# Nanobody mutations against a YopX domain protein

The surface this nanobody covers is made of strands, loops and a little helix, with charged, polar and nonpolar side chains lying close together. It belongs to a YopX protein domain-containing protein from unclassified Candidatus Saccharibacteria. Every structure and binding effect here is a computational prediction, with no experimental measurement behind it.

Target sequence: MRELGFRVLDKETNDYGLSDFLLLDSNGKLMFFNFAGDGVKIQYVNQKNFVVEHATGVLDKNGKMIYVGDIIRMRFPYDKRFIDNFVVVEDKASPYIGLLTEPKCTEVFVLARRLSSQYEIIGDIHHNPELLDKDQSNEEE

Starting nanobody: QVQLQESGGGLVQPGGSLRLSCAASGTFLPYFSSGWYRQAPGKERELVASISPSGRIKYAESVEGRFTISRDNVKNTLYLQMNSLKPEDTAMYYCRDSIISSWGQGTQVTVSS

The two are predicted to dock like this:
């Protein structure tokens, strides 16, 4: 699969879509190349059905691209007491990609390329939201 | 313009079978997820079965083992084979693709003795 600089979640199936035919307009609206008829048409999709998640440009410790919406585990350097799970978020009013321990948390850490070796992708917010639960012990299963 | 047309509904006795068809035009069904939904009188519309672009299939628990979704990419048509039909399967059935925002007329399935 070619990396597209973004990925798209289909909300109806809760699956990431796979299509080399997807693109974004200048306002970030999702479109596709439609080859179904004579010639090629560019058409807007129903924006409500999809979530667009941008590549961050930062790799995790395994060399995998981190996307907005991923859940990553990070051990803080020089403090073994600090290992935690974070959802990767984007704020259009800020040039930074943020890390939150939960979606509405006020404490924001910055995703940094220099810390790439400390990050591990462990899931995403759509399929693994429980990875952000802090008041639960790990299940003893 | 994307259009999806359902057909194949009807009246059938319990234990019977029907095959629903959904012909697509103006899009190619493998571009996006597509599926079948149903709505019984007085109830909310519910997903019955879906198929993703890569061919991943999901079924509602109430129909698993009895219904089969399939997609014919050459005919650009989505199917729902419904076996062992029960009175609770009575509903208006709709096909849907993620690209469209509206619902069509649907096709009625009625299971009664």
């Amino acid at each position: 699969m070619r990396e597209l600089g973004f990925r798209v979640l289909d909300k109806e199936t809760n699956d990431y879509g796979l299509s080399d035919f997807l693109l974004l307009d200048s306002n970030g609206k999702l479109m596709f190349f439609n080859f179904a008829g004579d010639g090629v048409k560019i058409q807007y999709v129903n924006q409500k059905n999809f979530v667009v998640e941008h590549a961050t440009g930062v790799l995790d410790k395994n060399g995998k691209m981190i996307y907005v919406g991923d859940i990553i585990r990070m051990r803080f350097p020089y403090d073994k007491r600090f290992i935690d799970n974070f959802v990767v978020v984007e704020d259009k009013a800020s040039p930074y990609i943020g890390l939150l321990t939960e979606p509405k948390c006020t404490e924001v850490f910055v995703l940094a390329r220099r810390l790439s070796s400390q990050y591990e992708i462990i899931g995403d917010i759509h399929h693994n939201p429980e990875l952000l639960d802090k008041d639960q012990s790990n299940e003893e299963e | 313009q994307v259009q999806l047309q359902e057909s194949g509904g009807g009246l059938v006795q319990p234990g019977g079978s029907l095959r629903l068809s959904c012909a697509a035009s103006g899009t190619f069904l493998p571009y996006f997820s597509s599926g079948w939904y149903r709505q019984a009188p007085g109830k909310e519309r519910e997903l019955v079965a879906s198929i993703s672009p890569s061919g991943r299939i999901k079924y509602a628990e109430s129909v698993e083992g009895r219904f089969t979704i399939s997609r014919d990419n050459v005919k650009n048509t989505l199917y729902l084979q419904m076996n062992s039909l029960k009175p609770e399967d009575t509903a208006m059935y709709y096909c849907r693709d993620s690209i469209i925002s509206s619902w069509g007329q649907g096709t009625q399935v009625t299971v009664s003795s």

Numbering runs sequentially along each chain, without an antibody scheme. Mutations are always in the binder, and each variant is compared with the parent sequence, the best design so far. The starting nanobody has no reliably modelled placement on the target, so its contacts are unknown.

## F32V

Problem: What happens when binder F32, in CDR1, shrinks to valine?

Solution: Predicted binding is weaker. This variant cannot be placed reliably either, so no contacts explain the result.

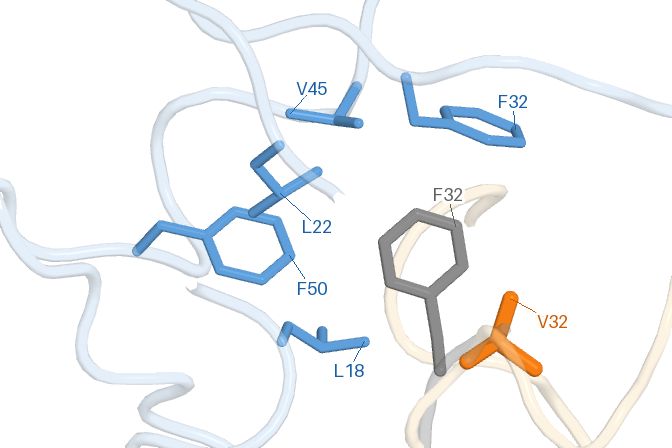
F32V near target L18, L22, F32, V45 and F50, with the old side chain gray, the new one orange and target residues blue. Here and below, any dashes link polar atoms that lie close in one sampled model; some don't hold up in repeat predictions, and the text doesn't count them.

## R96K and S101L

Problem: In CDR3, how does the binder fare with lysine for R96 and leucine for S101?

Solution: It is less likely to bind, by the model. The charge at 96 survives and a hydroxyl at 101 is lost, but the placement stays uncertain and the effects cannot be separated.

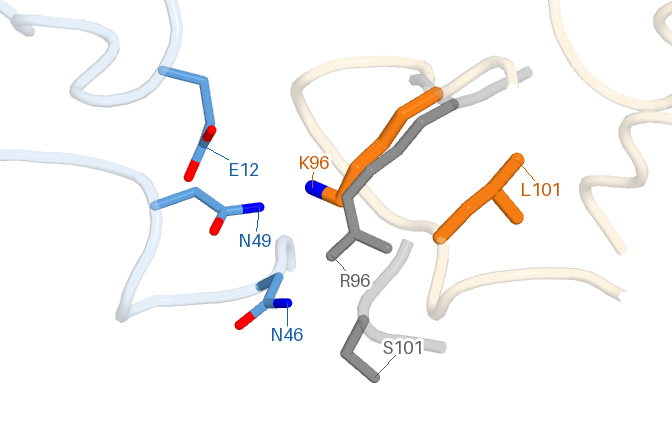
R96K and S101L with target E12, N46 and N49.

## G26L

Problem: Binder G26 in CDR1 has no side chain. What does adding leucine do?

Solution: It weakens predicted binding. Leucine restricts the backbone more than glycine, though there is no trustworthy complex in which to check this explanation.

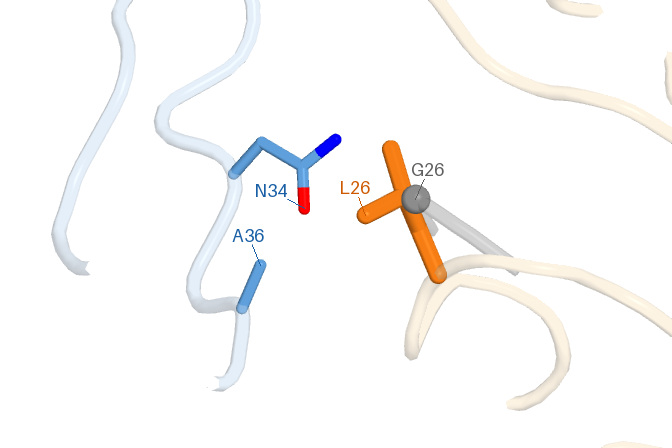
G26L near target N34 and A36, with the old binder laid onto the new pose.

## G26Q

Problem: What about polar glutamine in place of binder G26?

Solution: Predicted binding is again weaker, with the placement unresolved. Since polar and nonpolar replacements both lose, glycine's small size or flexibility may matter.

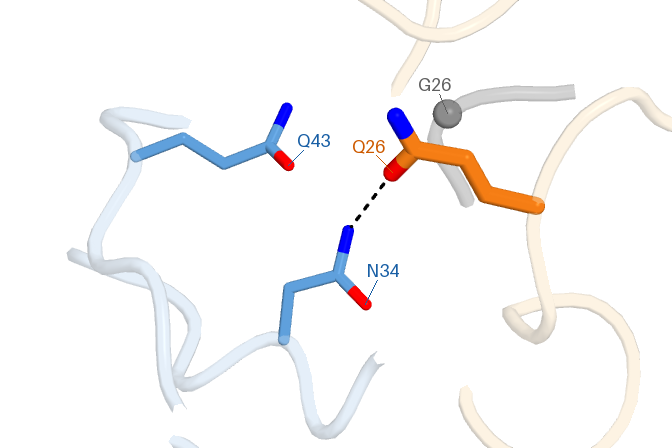
G26Q near target N34 and Q43.

## S33V

Problem: How does the binder respond when S33 in CDR1 trades its hydroxyl for the branched hydrocarbon of valine?

Solution: The model rates it less likely to bind. No dependable contacts show why.

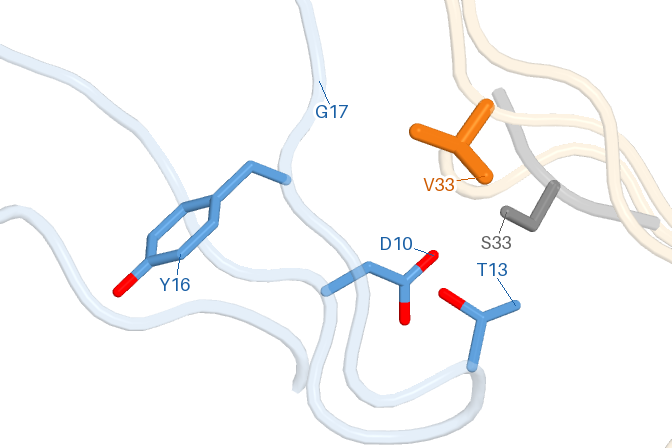
S33V near target D10, T13, Y16 and G17.

## F28L and S101Y

Problem: What if the binder loses a ring in CDR1 through F28L and gains one in CDR3 through S101Y?

Solution: The pair gives weaker predicted binding and no clear placement. The starting nanobody remains the parent sequence.

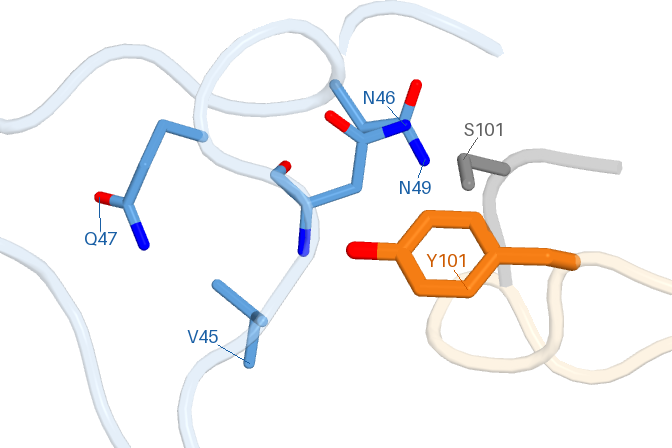
S101Y near target V45, N46, Q47 and N49.

## P30R and S98N

Problem: What follows from replacing binder P30 in CDR1 with arginine and S98 in CDR3 with asparagine?

Solution: Predicted binding is stronger, and the nanobody now takes up a well-defined position. Binder N98 hydrogen bonds to target D10 and, through its backbone, to target N49, while R30 only grazes target L18. The amide may help anchor CDR3, and removing proline may free CDR1, but neither mutation is tested alone. Both are carried forward.

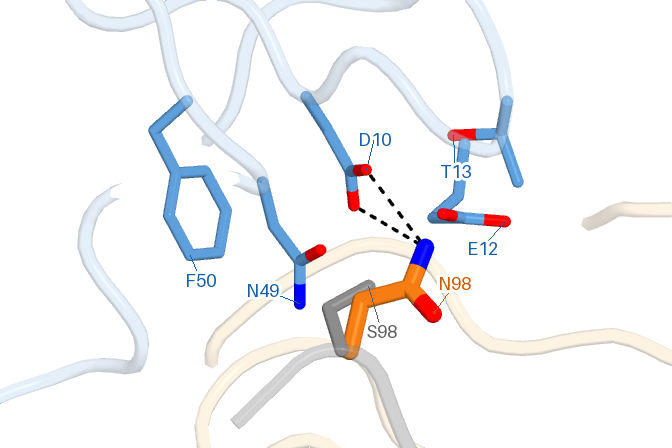
S98N with target D10, E12, T13, N49 and F50.

## I99L

Problem: Binder I99 in CDR3 rests against target F32 and V45 and shares a backbone hydrogen bond with target N46. What does its isomer leucine do?

Solution: Predicted binding weakens. L99 keeps the nonpolar contacts but loses the backbone bond. Hydrogen bonds from binder N98 to target N49 and binder S101 to target N46 also go, as does binder Y31's contact with target N34. The different branching probably disturbs this arrangement of the loop.

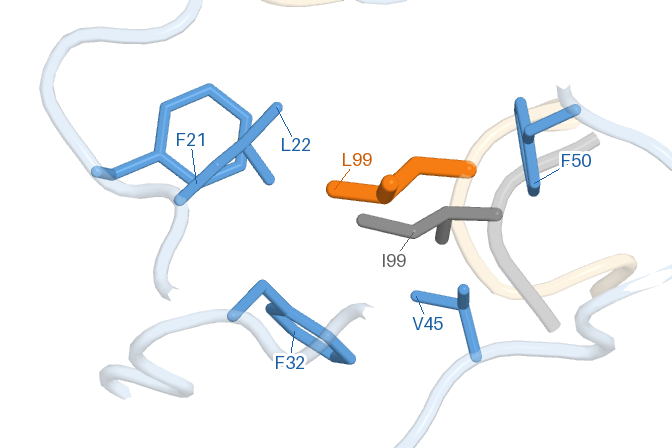
I99L with target F21, L22, F32, V45 and F50.

## G26L in the current parent sequence

Problem: The backbone of binder G26 now hydrogen bonds to target N34. How does leucine fare in this setting?

Solution: The variant is far less likely to bind, by the model, and its placement becomes uncertain. Leucine has the same backbone bonding groups, so the likely cause is crowding or a loop shape that needs glycine.

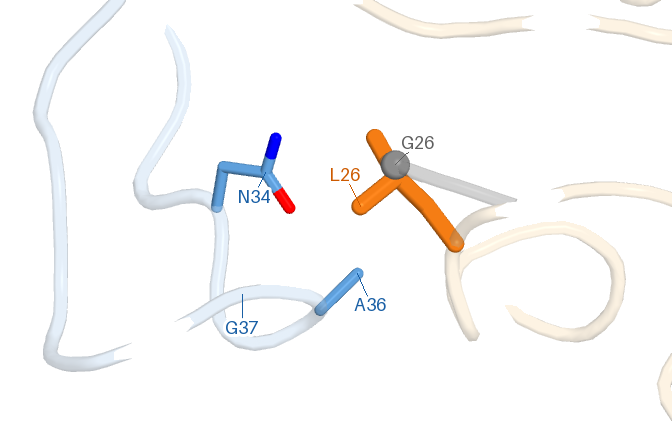
G26L near target N34, A36 and G37, with the variant laid onto the earlier pose.

## F32E, I99L and I100P

Problem: Binder F32 nestles among target V8, G17, F21, L22 and F50. Binder I99 touches target F32, V45 and N46, and binder I100 also touches target F32. What do glutamate, leucine and proline do at these respective positions?

Solution: Predicted binding is much weaker, and no reliable complex remains. A charge in a nonpolar pocket is probably costly, and proline may distort CDR3. I99L has already lost alone, so the blame cannot be apportioned.

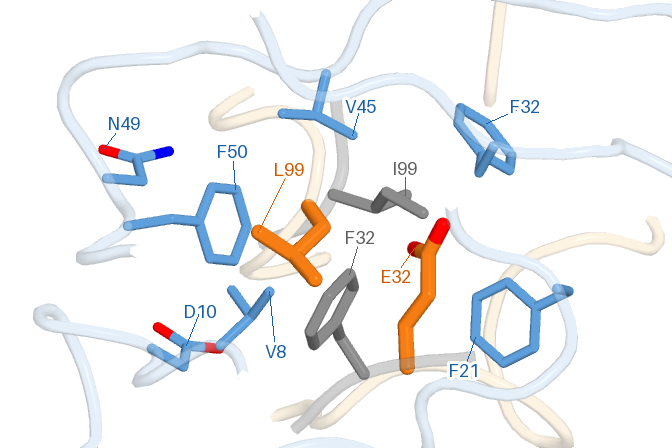
I99L and F32E with target V8, F21, F32, V45 and F50, the variant laid onto the earlier pose.

## Y31D and S52A

Problem: Binder Y31 lies against target F21, F32 and N34 and hydrogen bonds to the backbone of target F35. Binder S52 in CDR2 hydrogen bonds to target D15. What happens with aspartate at 31 and alanine at 52?

Solution: Binding becomes less likely, by the model, and the placement is lost. Aspartate is a poor match for aromatic neighbours and alanine lacks serine's hydroxyl, so either could be responsible.

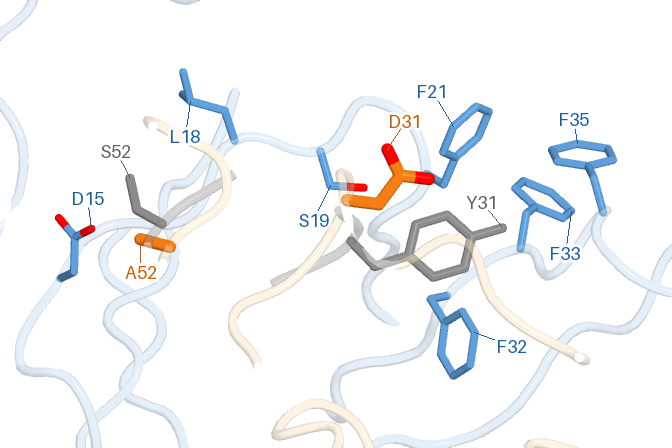
Y31D and S52A with target D15, L18, F21, F32 and F35.

## F28W

Problem: Binder F28 leans on target F35 and A36. What does the larger ring system of tryptophan do?

Solution: Weaker predicted binding results, with no dependable placement. The extra bulk may not fit, although no contacts confirm this.

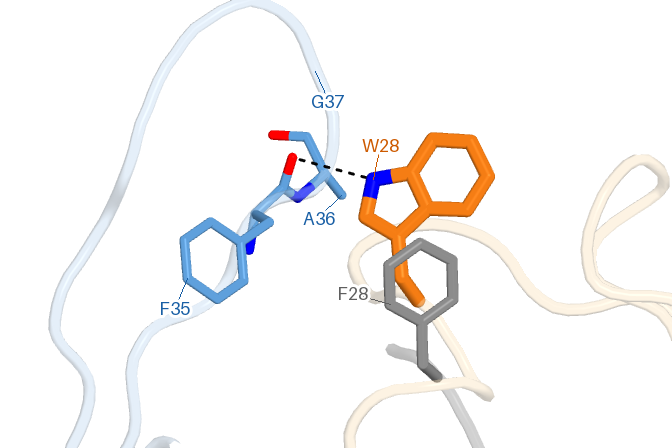
F28W near target F35, A36 and G37.

## S101R

Problem: Binder S101 sits against target N46 and hydrogen bonds to it and to target N49. What changes with arginine?

Solution: Predicted binding strengthens, and S101R joins the parent sequence. R101 forms a salt bridge with target D10 while lying against N49 and hydrogen bonding to it. Its reach and positive charge probably suit this acidic patch. The nanobody also shifts: binder T27 gains a hydrogen bond to target N34, and binder Y31 exchanges contacts with target F32 and N34 for a backbone bond to target S19.

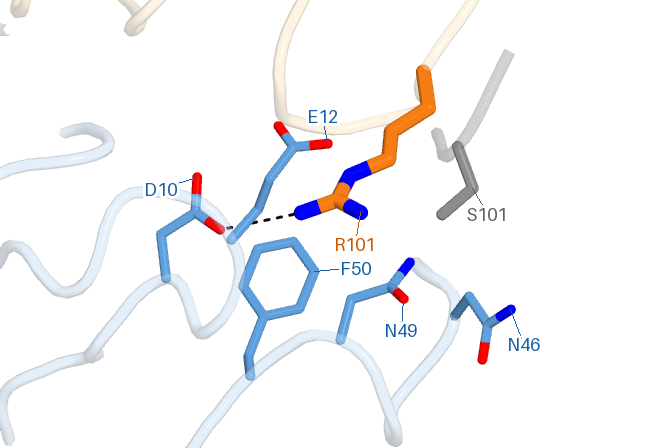
S101R with target D10, E12, N46, N49 and F50.

## R96S and N98Y

Problem: Binder R96 makes a salt bridge with target E12, while binder N98 now only brushes target D10, L18 and F50. What comes of serine at 96 and tyrosine at 98?

Solution: The model finds this variant much less likely to bind and cannot place it reliably. Serine cannot form the salt bridge and tyrosine may crowd the site; either or both could explain the loss.

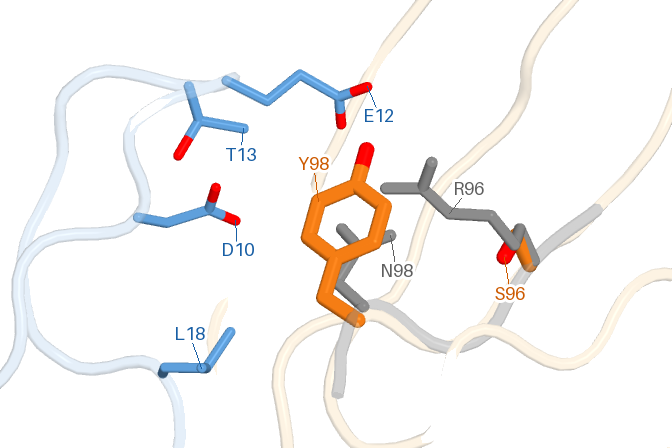
N98Y and R96S with target D10, E12, T13 and L18, the variant laid onto the earlier pose.

## Y31L, I100F and R101D

Problem: Binder Y31 contacts target S19, F21 and F35; binder I100 contacts target F32 and Q43; and binder R101 engages target D10 and N49. How do leucine, phenylalanine and aspartate fare in their respective places?

Solution: Predicted binding is far weaker. In a shifted complex, L31 meets target F21 and F32, and F100 keeps isoleucine's partners. D101 turns to target N46, the salt bridge is gone, and binder S33 loses its hydrogen bonds to target L18. Reversing the charge near target D10 and E12 is the likeliest cause, though it is not isolated.

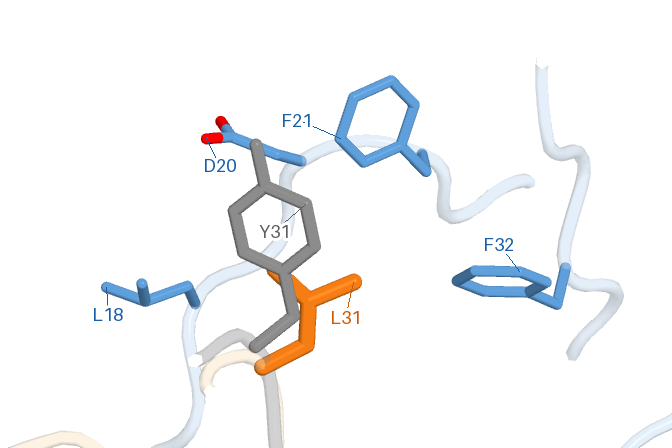
Y31L with target L18, D20, F21 and F32, the old binder laid onto the new pose.

## I100F

Problem: What does phenylalanine do by itself in place of binder I100, which touches target F32 and Q43?

Solution: This variant is more likely to bind, by the model, and becomes the parent sequence. F100 keeps both partners and adds target V45, suggesting that the ring covers this surface more fully. The nanobody shifts again, giving binder Y31 a backbone hydrogen bond with target L18 as its bond to target S19 goes. A useful mutation can thus hide in a losing combination.

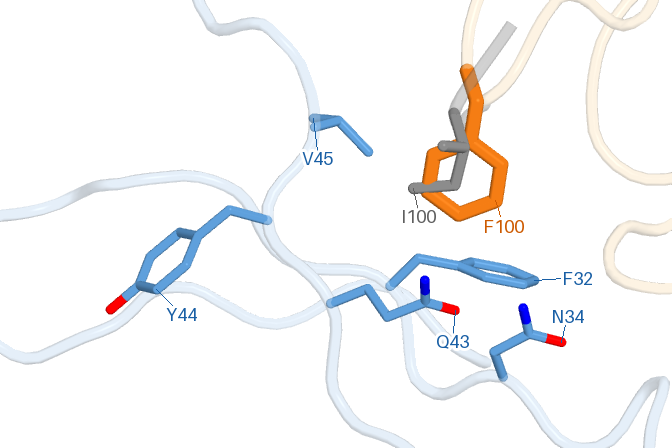
I100F with target F32, N34, Q43, Y44 and V45.

## F28I, Y31L and I99L

Problem: Binder F28 touches target F32, F35 and A36. Binder Y31 touches target L18, F21 and F32, and binder I99 touches target F32. What happens with isoleucine at 28 and leucine at 31 and 99?

Solution: Together they give stronger predicted binding, and all are kept. I28 meets target F21 and F32. L31 rests on target D20 and F32, keeping the backbone bond with L18, and L99 reaches target F32 and V45. Binder R30 gains a salt bridge with target D20, while binder G26 loses its bond to target N34.

Smaller side chains may let CDR1 settle differently, but no single mutation earns the credit. I99L may be tolerated now because the backbone bond to target N46 that it previously cost is already absent.

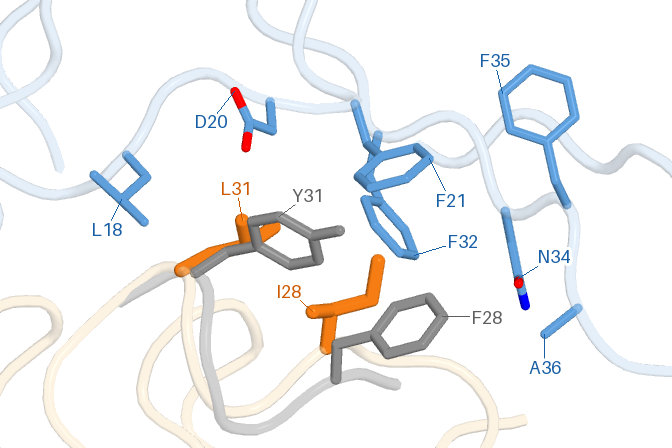
Y31L and F28I with target L18, D20, F21, F32, F35 and A36.

## R30K and L99S

Problem: Binder R30 pairs with target D20, and binder L99 covers target F32 and V45. What is the effect of lysine at 30 and serine at 99?

Solution: Predicted binding becomes much weaker. K30 lies against target L18 and makes no salt bridge despite its charge, while S99 only skims target V45 and F50. Losing both the ion pair and the nonpolar coverage plausibly explains the drop, in unknown proportions.

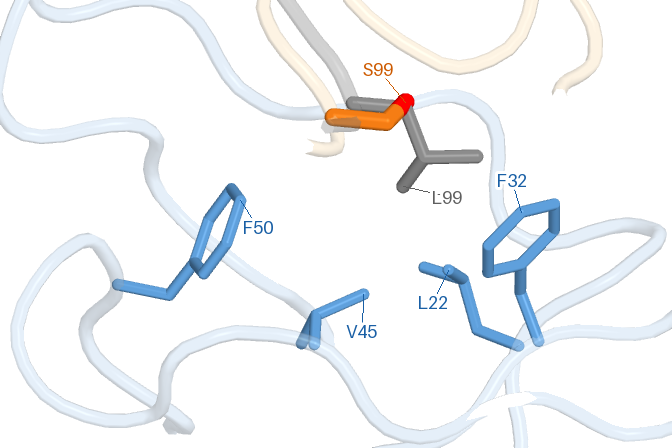
L99S with target L22, F32, V45 and F50.

## What this target wants from a binder

The best design overall carries F28I, P30R, Y31L, S98N, I99L, I100F and S101R. Its predicted binding is far stronger than the starting nanobody's, and its interface is modelled with confidence.

Final nanobody: QVQLQESGGGLVQPGGSLRLSCAASGTILRLFSSGWYRQAPGKERELVASISPSGRIKYAESVEGRFTISRDNVKNTLYLQMNSLKPEDTAMYYCRDNLFRSWGQGTQVTVSS

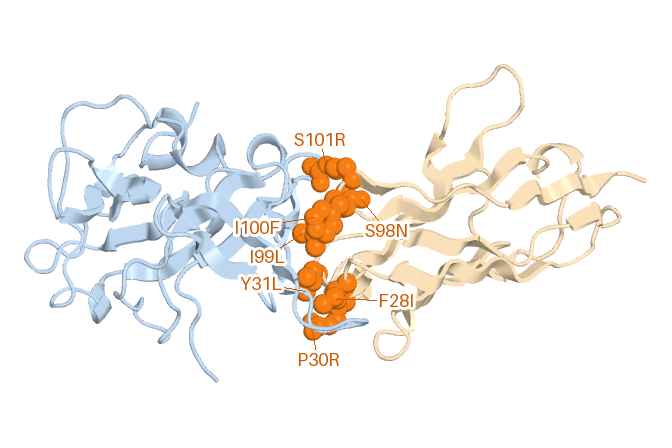
The whole final complex, with the target pale blue, the binder pale orange and side chains that differ from the start as orange spheres.

The predictions favor nonpolar side chains around target F32, supplied by binder I28, L31, L99 and F100, with the last two also covering target V45. They favor keeping the ring of binder F32 among target V8, D10, G17, L22 and F50. Target L18 takes a backbone hydrogen bond from binder L31 and a contact from binder P53.

Around this core, the favored design answers acidic residues with arginine. Binder R30 pairs with target D20, R56 with target D15, R96 with target E12, and R101 with target D10 and E12. The amide of binder N98 also hydrogen bonds to that last pair. Among these polar residues, only R101 is supported by a single-mutation test.

The predictions disfavor replacing binder G26 with leucine or glutamine, putting tryptophan at 28, or putting valine at 32 or 33. More tentatively, since the evidence comes from combinations, they disfavor acidic residues at 31, 32 or 101, serine at 99, proline at 100, and giving up the arginines at 30 or 96, even for lysine.